# Substitutions in a minibinder against a Micromonospora GntR family regulator

A tyrosine on a helix, with arginines and a lysine close by, marked the binding site on the target, a GntR family regulatory protein from Micromonospora. The binder was a helical miniprotein of 70 residues.

Target sequence: MATRPPHYRRVADDIEGKIRSGEYPSGHQLPSVSEIGEIYHVARSTAYRAVKELHERNLVYGQQGQGVFVIEDLDDARPQQD

Starting binder sequence: PPPDSPERRRMRRIVYRIAEAFFGAWLVEVPKASPAERRRLNRTLRMLLRLAARYDDKNDADDVAAEEDD

Predicted complex (target, then binder):
Amino acid sequence: MATRPPHYRRVADDIEGKIRSGEYPSGHQLPSVSEIGEIYHVARSTAYRAVKELHERNLVYGQQGQGVFVIEDLDDARPQQD
Amino acid sequence: PPPDSPERRRMRRIVYRIAEAFFGAWLVEVPKASPAERRRLNRTLRMLLRLAARYDDKNDADDVAAEEDD
Repeated sequence: MATRPPHYRRVADDIEGKIRSGEYPSGHQLPSVSEIGEIYHVARSTAYRAVKELHERNLVYGQQGQGVFVIEDLDDARPQQD
Repeated sequence: PPPDSPERRRMRRIVYRIAEAFFGAWLVEVPKASPAERRRLNRTLRMLLRLAARYDDKNDADDVAAEEDD
């Protein structure tokens, strides 16, 4: 029986598309976790999981006390360097 | 605690304050961590977000089941 992807995966996929299209340019700050929850109409815990997923995909990084930013070089975001 | 109680709202505030602080540290520390420490950090974050979800007013049960199914 087919199941939908989790909401956090769908949110992460949509944000990745915006990063790769340039809507969120390299080095720019993403919306906050709270703002992501509002934009995508998901619970705050889901928004956290989406950002965690983006980080695991190597698309974003954190700056202490500053927030979450799109990585500087999108070529580093390719999966599997091993 | 019951829904809409001051106690429930207080717990939500506390849990998300902790989650926010831990998530900020996680973003900075996980790229520097050994594989074993990264697994521990990820497990801690997952458990903390699972706890926080219990206090959300809305949650997609599919998200919880897909990630935390035993």

In the starting design, binder helix 1 ran past this tyrosine, Y48, and on to the target's K52 and H55. Helix 2 met the target's Y48, R49 and K52, while acidic helix 3 lay near its N-terminus. All structures and effects on binding here were computed, not measured, with each outcome reflecting how a predicted interface was rated. Each variant was built from the best design so far and compared with it.

## L to F at position 49 and D to P at position 60

This pair was expected to leave affinity about the same, and neither substitution was kept. In binder helix 2, F49 retained leucine's contacts with the target's Y48 and R49 and also reached K52. Binder position 60 made no lasting contact as either residue.

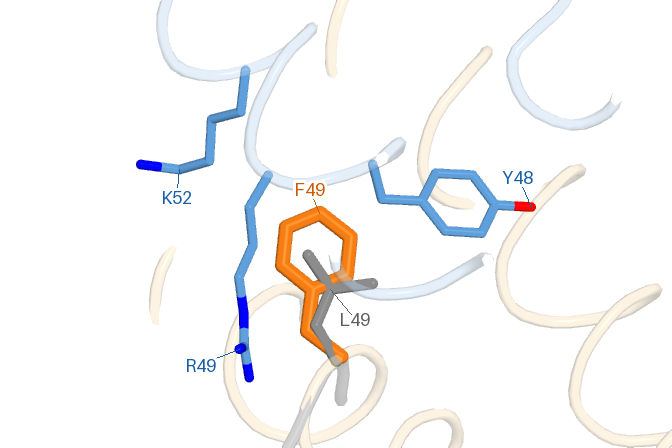
L to F at position 49, with the old side chain gray, the new one orange and target residues Y48, R49 and K52 blue. Each close-up shows one of several predicted models, with close polar atoms joined by dashes; only those that persist from model to model count as bonds in the text.

## F to V at position 23

Valine here was expected to reduce affinity. The ring of F23, in binder helix 1, had spanned the target's Y48, V51 and K52, whereas valine reached only Y48. New contacts elsewhere on the helix apparently could not replace that broad nonpolar cover, and phenylalanine stayed.

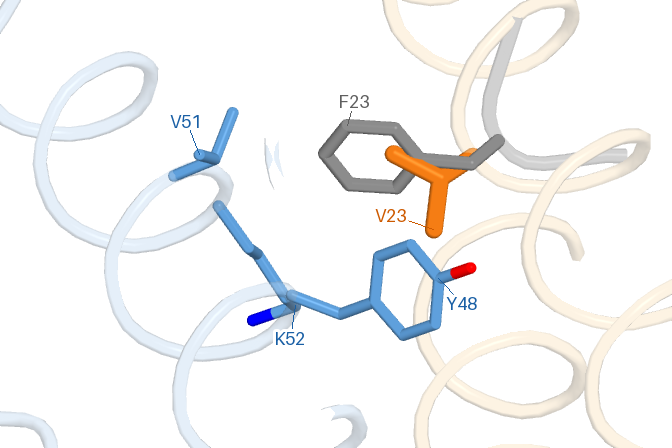
F to V at position 23, beside target residues Y48, V51 and K52.

## L to R at position 45, A to R at position 53 and E to V at position 67

A large loss of affinity was predicted, and the variant was dropped. Binder L45 had rested against the target's K52, A53 had grazed S45, and E67 had touched Y8. The variant could not be placed reliably, so repulsion between the new arginines and this basic site remained only a possibility.

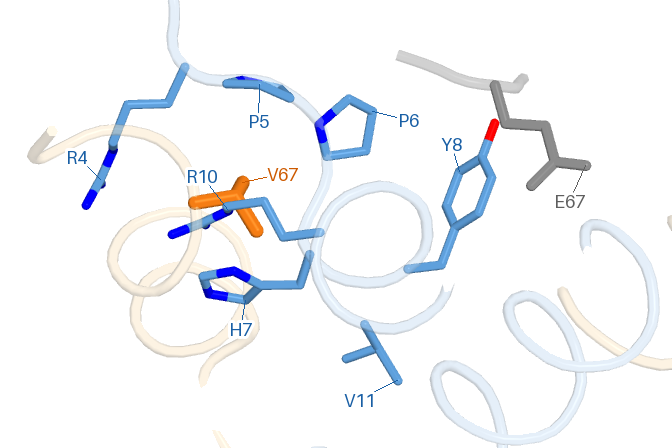
E to V at position 67, overlaid on the earlier design's pose near target residues R4, P6, H7 and Y8.

## A to V at position 19

This substitution was expected to enhance affinity. In binder helix 1, A19 had made no stable contact, but valine reached the target's Y48. Its extra methyl groups probably filled space beside the aromatic ring. The variant became the best design so far.

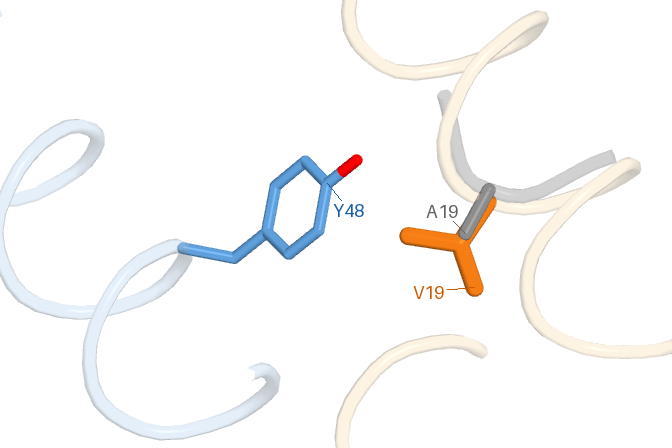
A to V at position 19, beside target residue Y48.

## W to R at position 26 and L to F at position 49

Together, these were expected to reduce affinity sharply and were not kept. Binder W26 had lain against the target's K52 and H55, while arginine only brushed H55 and E56. Binder F49 again added contact with target K52. Since F49 had been tolerated earlier, the likelier cause was trading a broad ring for a positive charge beside a lysine.

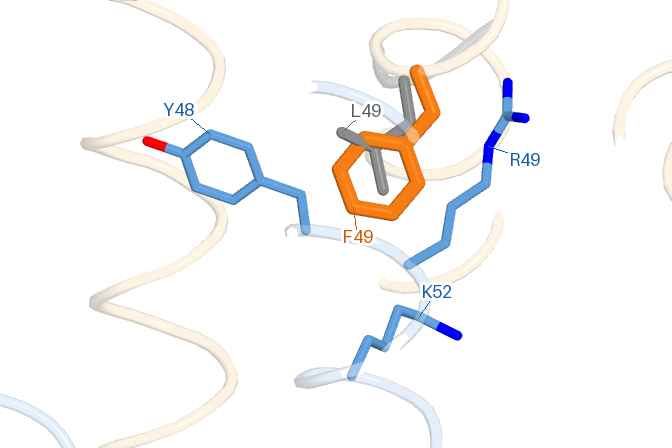
L to F at position 49, with target residues Y48, R49 and K52.

## E to A at position 7, A to L at position 25 and E to D at position 67

Predicted affinity rose, and all three substitutions were carried forward. In binder helix 3, E67 had no steady contact in the preceding design, whereas D67 formed a salt bridge with the target's R49. Binder K58 also gained contact with target V42. Positions 7 and 25 in helix 1 engaged the target neither before nor after. The charge pair was a plausible contributor, but its effect was not isolated.

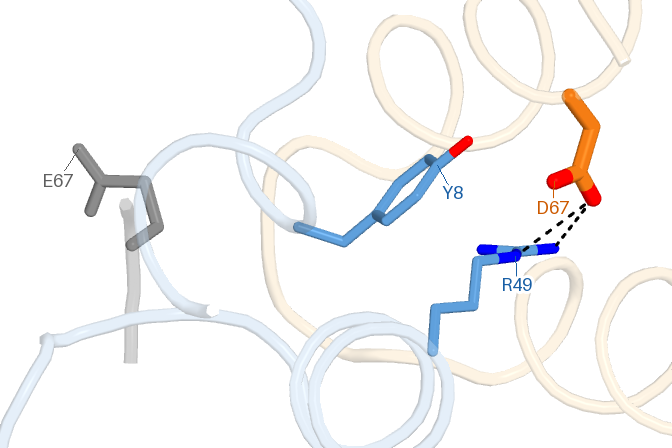
E to D at position 67 near target residues Y8 and R49, with the old binder overlaid on the new pose.

## E to D at position 20, L to F at position 49 and K to Y at position 58

This combination was expected to reduce affinity and was set aside. Binder D20 gained a hydrogen bond to the target's Y48, and Y58 kept lysine's contacts with target V42 and A43. Binder F49 reached target K52 but lacked leucine's backbone hydrogen bond to R49. These mixed changes did not single out a cause.

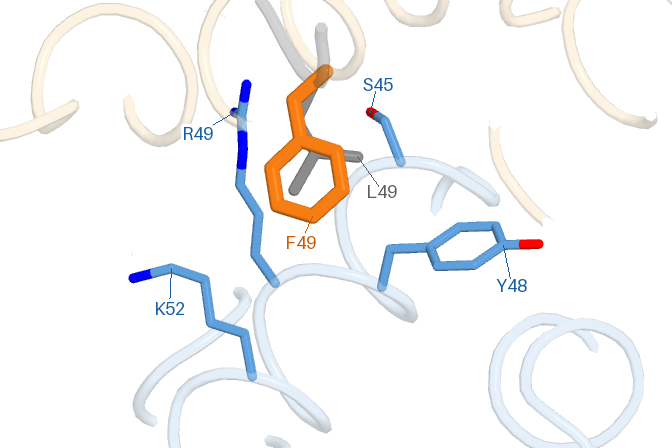
L to F at position 49, among target residues S45, Y48, R49 and K52.

## L to F at position 27

The larger side chain was expected to reduce affinity, so leucine stayed. In binder helix 1, L27 had touched the target's H55 and G62. Phenylalanine kept both and added V51, V60, Y61 and V68. The contacts did not explain the loss, although the rigid ring may have been crowded. Touching more of a target need not mean fitting it better.

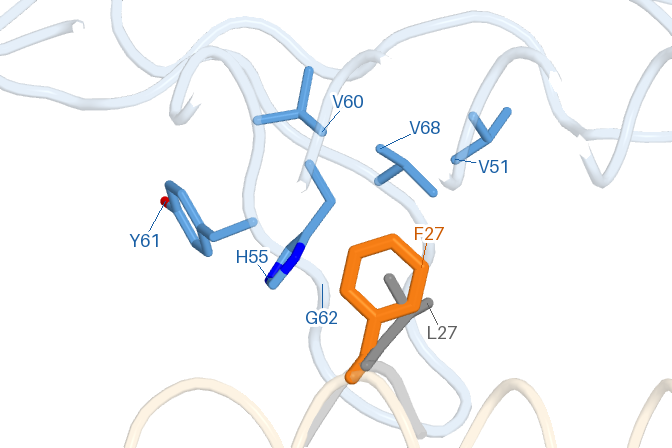
L to F at position 27, among target residues V51, H55, V60, Y61, G62 and V68.

## Y to W at position 16

A steep fall in affinity was predicted for tryptophan. Both rings, projecting from binder helix 1, lay against the target's R44, S45 and Y48, but only tyrosine formed a hydrogen bond to the S45 backbone. Binder L49 also lost its backbone hydrogen bond to target R49, and binder R46 came near the like-charged target K52. Tyrosine was retained, its shape and hydroxyl apparently better suited to this spot.

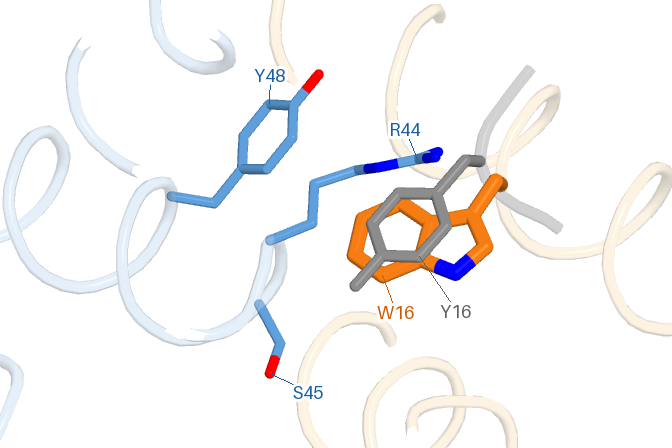
Y to W at position 16, beside target residues R44, S45 and Y48.

## D to E at position 70

Lengthening the binder's last residue was expected to have little effect on affinity, and the change was not adopted. Glutamate lost aspartate's hydrogen bond to the target's Y8 and its salt bridge with R9, while binder D60 gained a hydrogen bond to the backbone of target A43. Perhaps these changes offset each other, or contacts at the chain's end mattered little.

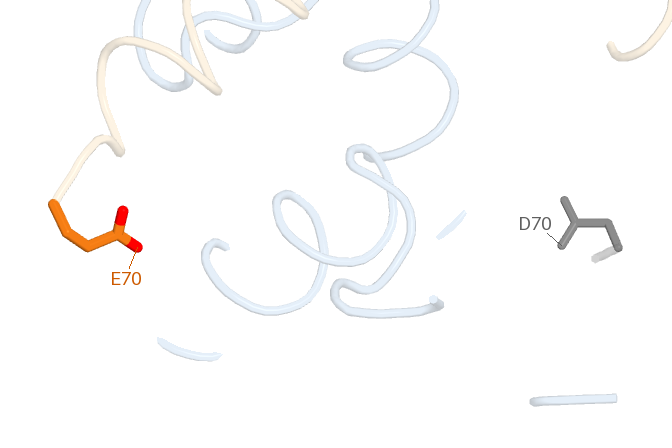
D to E at position 70, with the old binder overlaid on the new pose and no target residue near enough to draw.

## D to G at position 60 and D to E at position 67

These substitutions in helix 3 were expected to enhance affinity, giving a new best design so far. Binder G60 only skimmed the target's A43, S45, T46 and R49, and E67 preserved the salt bridge with R49. Between them, binder D63 gained hydrogen bonds to the backbone of target H7 and Y8. Glycine's flexibility or glutamate's longer reach may have let this segment settle, but the two effects were not separated.

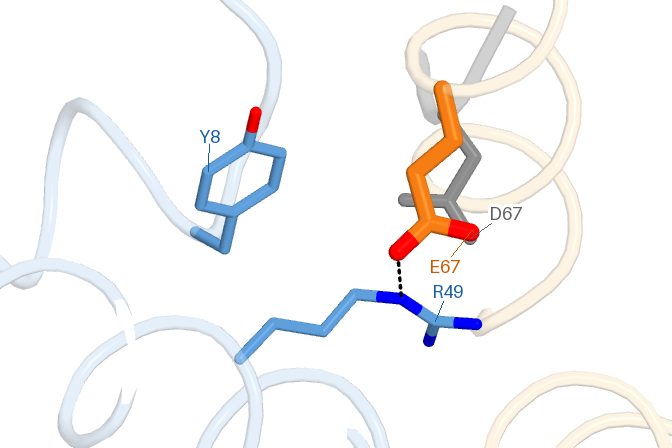
D to E at position 67, near target residues Y8 and R49.

## F to W at position 23, D to R at position 56 and E to I at position 67

Affinity was expected to drop greatly, and none of these was kept. No dependable model of the complex emerged. The substitutions enlarged the ring facing the target's Y48, V51 and K52, replaced the aspartate bonded to its S45, and removed the acid paired with its R49. Any of them could have contributed.

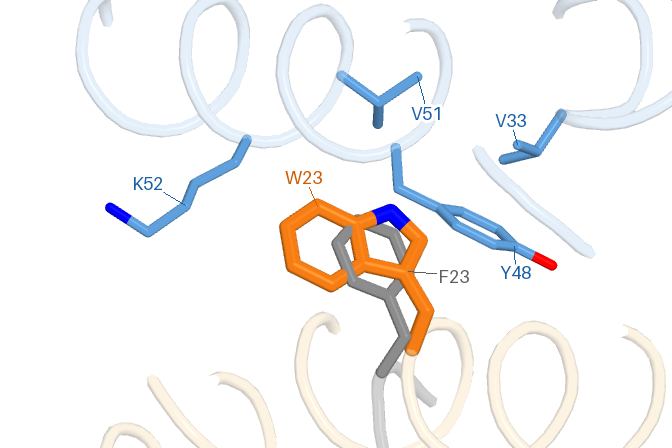
F to W at position 23, with target residues V33, Y48, V51 and K52.

## V to A at position 19, E to D at position 20 and K to Y at position 58

This variant was expected to reduce affinity and went no further. Binder A19 still touched the target's Y48, and D20 gained a salt bridge with R44 and hydrogen bonding to Y48. However, binder Y58 lost the loop's hold on target V42 and A43, and binder Y16 lost both its bond to the S45 backbone and its contact with Y48. The new polar interactions seemingly did not make up for the disturbance.

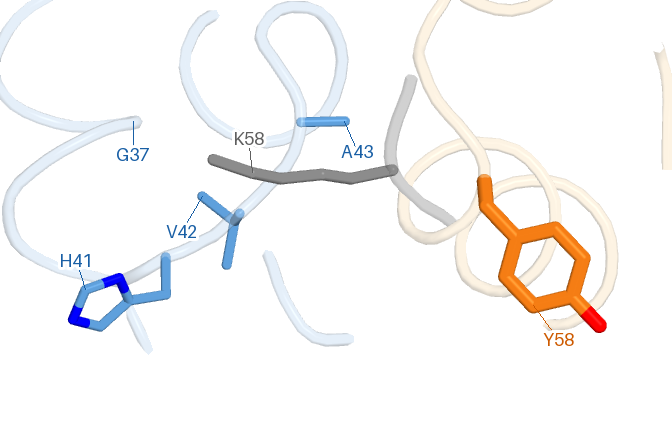
K to Y at position 58, near target residues G37, H41, V42 and A43.

## K to E at position 58, N to R at position 59 and E to D at position 67

Weaker binding was predicted, leaving the best design so far unchanged. Binder E58 gave up contact with the target's V42 and A43, and R59 only grazed that region. Binder D67 made no salt bridge with target R49, although it had in an earlier design, suggesting that the shorter acid's reach depended on its surroundings.

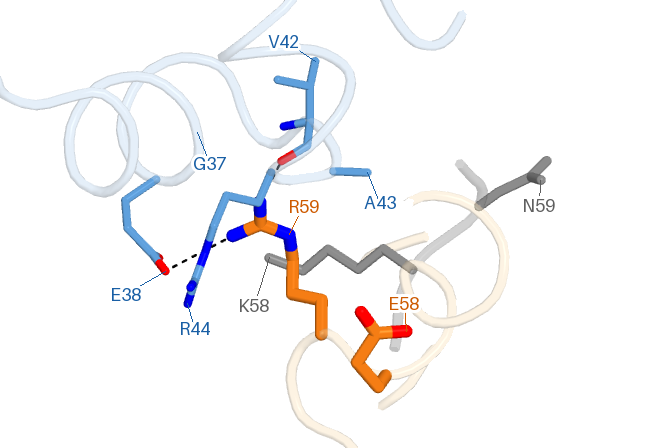
N to R at position 59 and K to E at position 58 near target residues E38, V42 and A43, with the old binder overlaid on the new pose.

## V to F at position 19, K to W at position 58 and D to W at position 63

These aromatic substitutions were expected to reduce affinity severely and were discarded. Binder F19 still met the target's Y48, and W58 met A43, but W63 lost aspartate's hydrogen bonds to target H7, Y8 and T46. The binder also shifted, separating its F23 from target K52 and its L49 from target Y48. Added bulk and the loss of a polar anchor may both have unseated it.

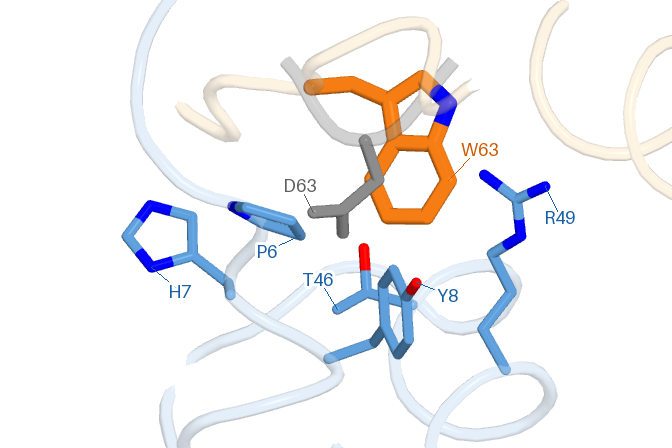
D to W at position 63, among target residues P6, H7, Y8, T46 and R49.

## V to T at position 19, D to W at position 56 and E to Y at position 67

The prediction was for much lower affinity, so the earlier residues stayed. The binder's placement was too uncertain to read new contacts. Threonine added polarity at a position that had faced the target's Y48, while bulky rings replaced the acids that had bonded to its S45 and R49.

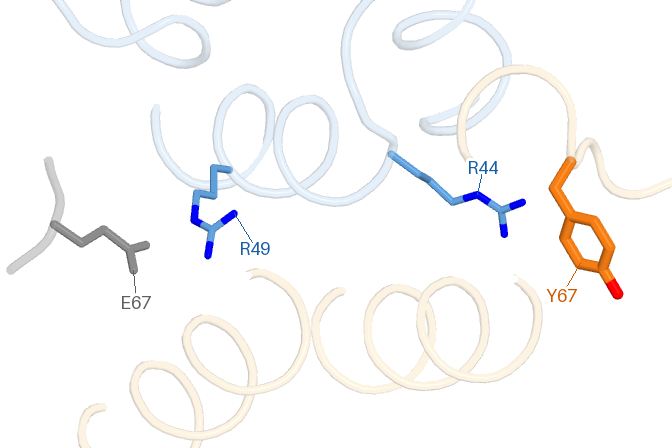
E to Y at position 67, overlaid on the earlier design's pose near target residues R44 and R49.

## L to Q at position 49

Glutamine alone was expected to reduce affinity greatly, and leucine was kept. Binder L49 had nestled against the target's Y48 and R49, but glutamine made only glancing contact there. Binder Y16 also lost its contact with target Y48 and its bond to the S45 backbone. Given the earlier tolerance of phenylalanine, this position appeared to need a nonpolar side chain.

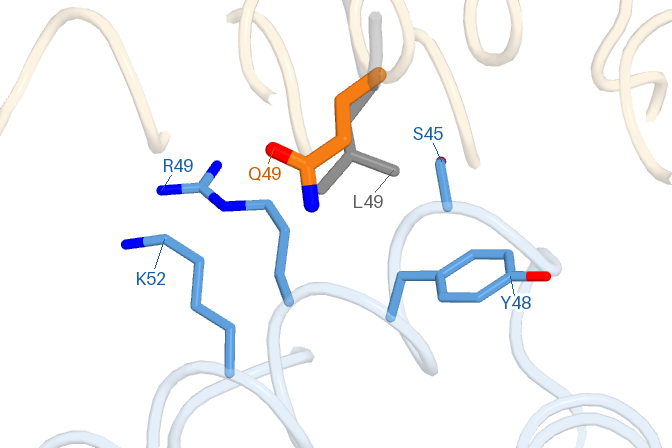
L to Q at position 49, beside target residues S45, Y48, R49 and K52.

## L to R at position 45, L to E at position 49 and D to L at position 63

A major reduction in affinity was expected, and this set was not carried forward. The complex could not be modelled with confidence. Charges replaced the helix 2 leucines that had covered the target's Y48, R49 and K52, while leucine at binder position 63 could not supply aspartate's side-chain hydrogen bonds. Both regions plausibly suffered from the reversed chemistry.

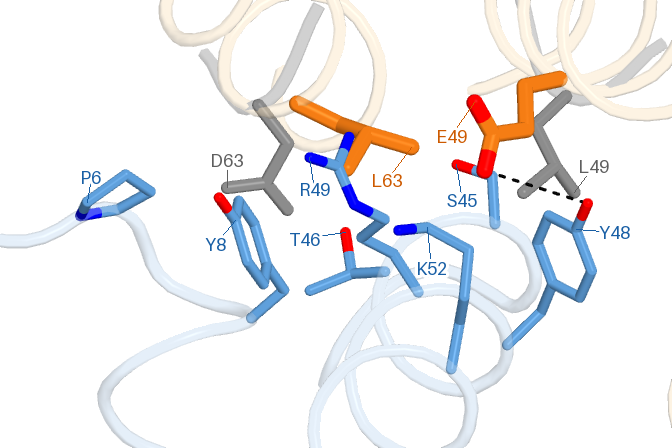
D to L at position 63 and L to E at position 49, with target residues including Y8, T46, Y48 and R49.

## L to Q at position 27, P to L at position 31 and D to T at position 56

This variant was predicted to bind far more weakly and was rejected. Binder L27 and P31 had both touched the target's H55, and D56 had formed a hydrogen bond to target S45. Without a trustworthy structure for the variant, the loss could not be traced to either patch.

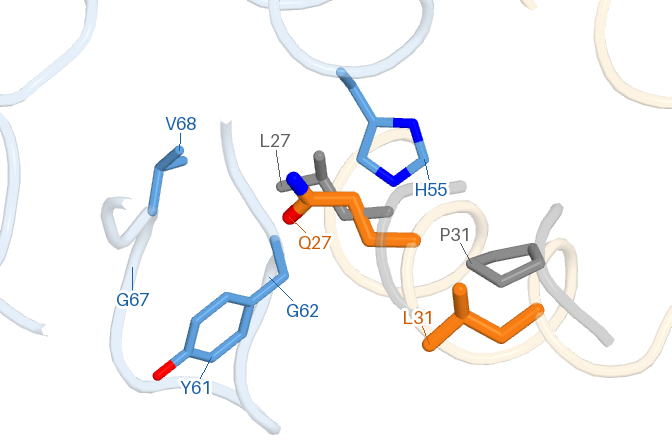
L to Q at position 27 and P to L at position 31, overlaid on the earlier design's pose near target residues H55, Y61 and G62.

## The resulting design and what the predictions favored

The best design overall was the variant that introduced D to G at position 60 and restored E67. It also carried E to A at position 7, A to V at position 19 and A to L at position 25. Its interface was modelled with confidence, and its expected affinity was far above that of the start.

Final binder sequence: PPPDSPARRRMRRIVYRIVEAFFGLWLVEVPKASPAERRRLNRTLRMLLRLAARYDDKNGADDVAAEEDD

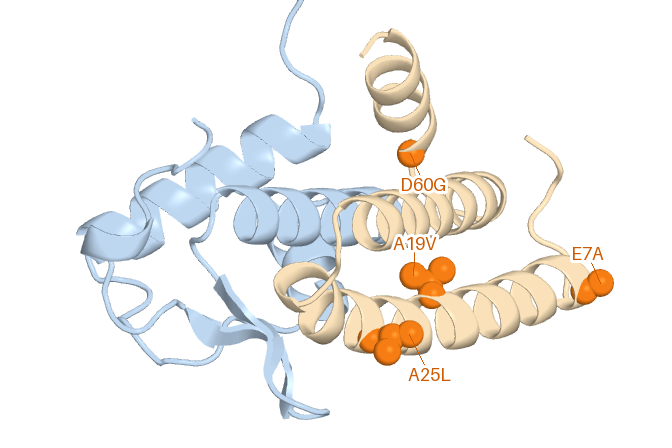
The whole final complex, with the target pale blue, the binder pale orange and side chains that differ from the start as orange spheres.

The predictions favored a closely fitted, largely nonpolar face over the target's Y48, V51, K52 and H55. On the binder, this meant tyrosine at position 16 to bond with the target's S45 backbone, valine at 19, broad rings at F23 and W26, and leucines at 27 and 49. Binder P31 and L45 bordered this face but were never changed alone.

Around it, the favored designs placed binder D56 by the target's S45, K58 against V42 and A43, D63 by the backbone of H7 and Y8, and an acid at position 67 within reach of R49. These preferences were less certain because they came from combined substitutions.

The predictions argued against shrinking binder F23, making L49 polar, or putting bulkier aromatic side chains in place of Y16 or L27. They also disfavored every combination that removed the acid at position 56, 63 or 67 or put a charge at 26, 45 or 49. Extra contacts alone were a poor guide to predicted affinity, especially when existing ones around the target's Y48 were lost.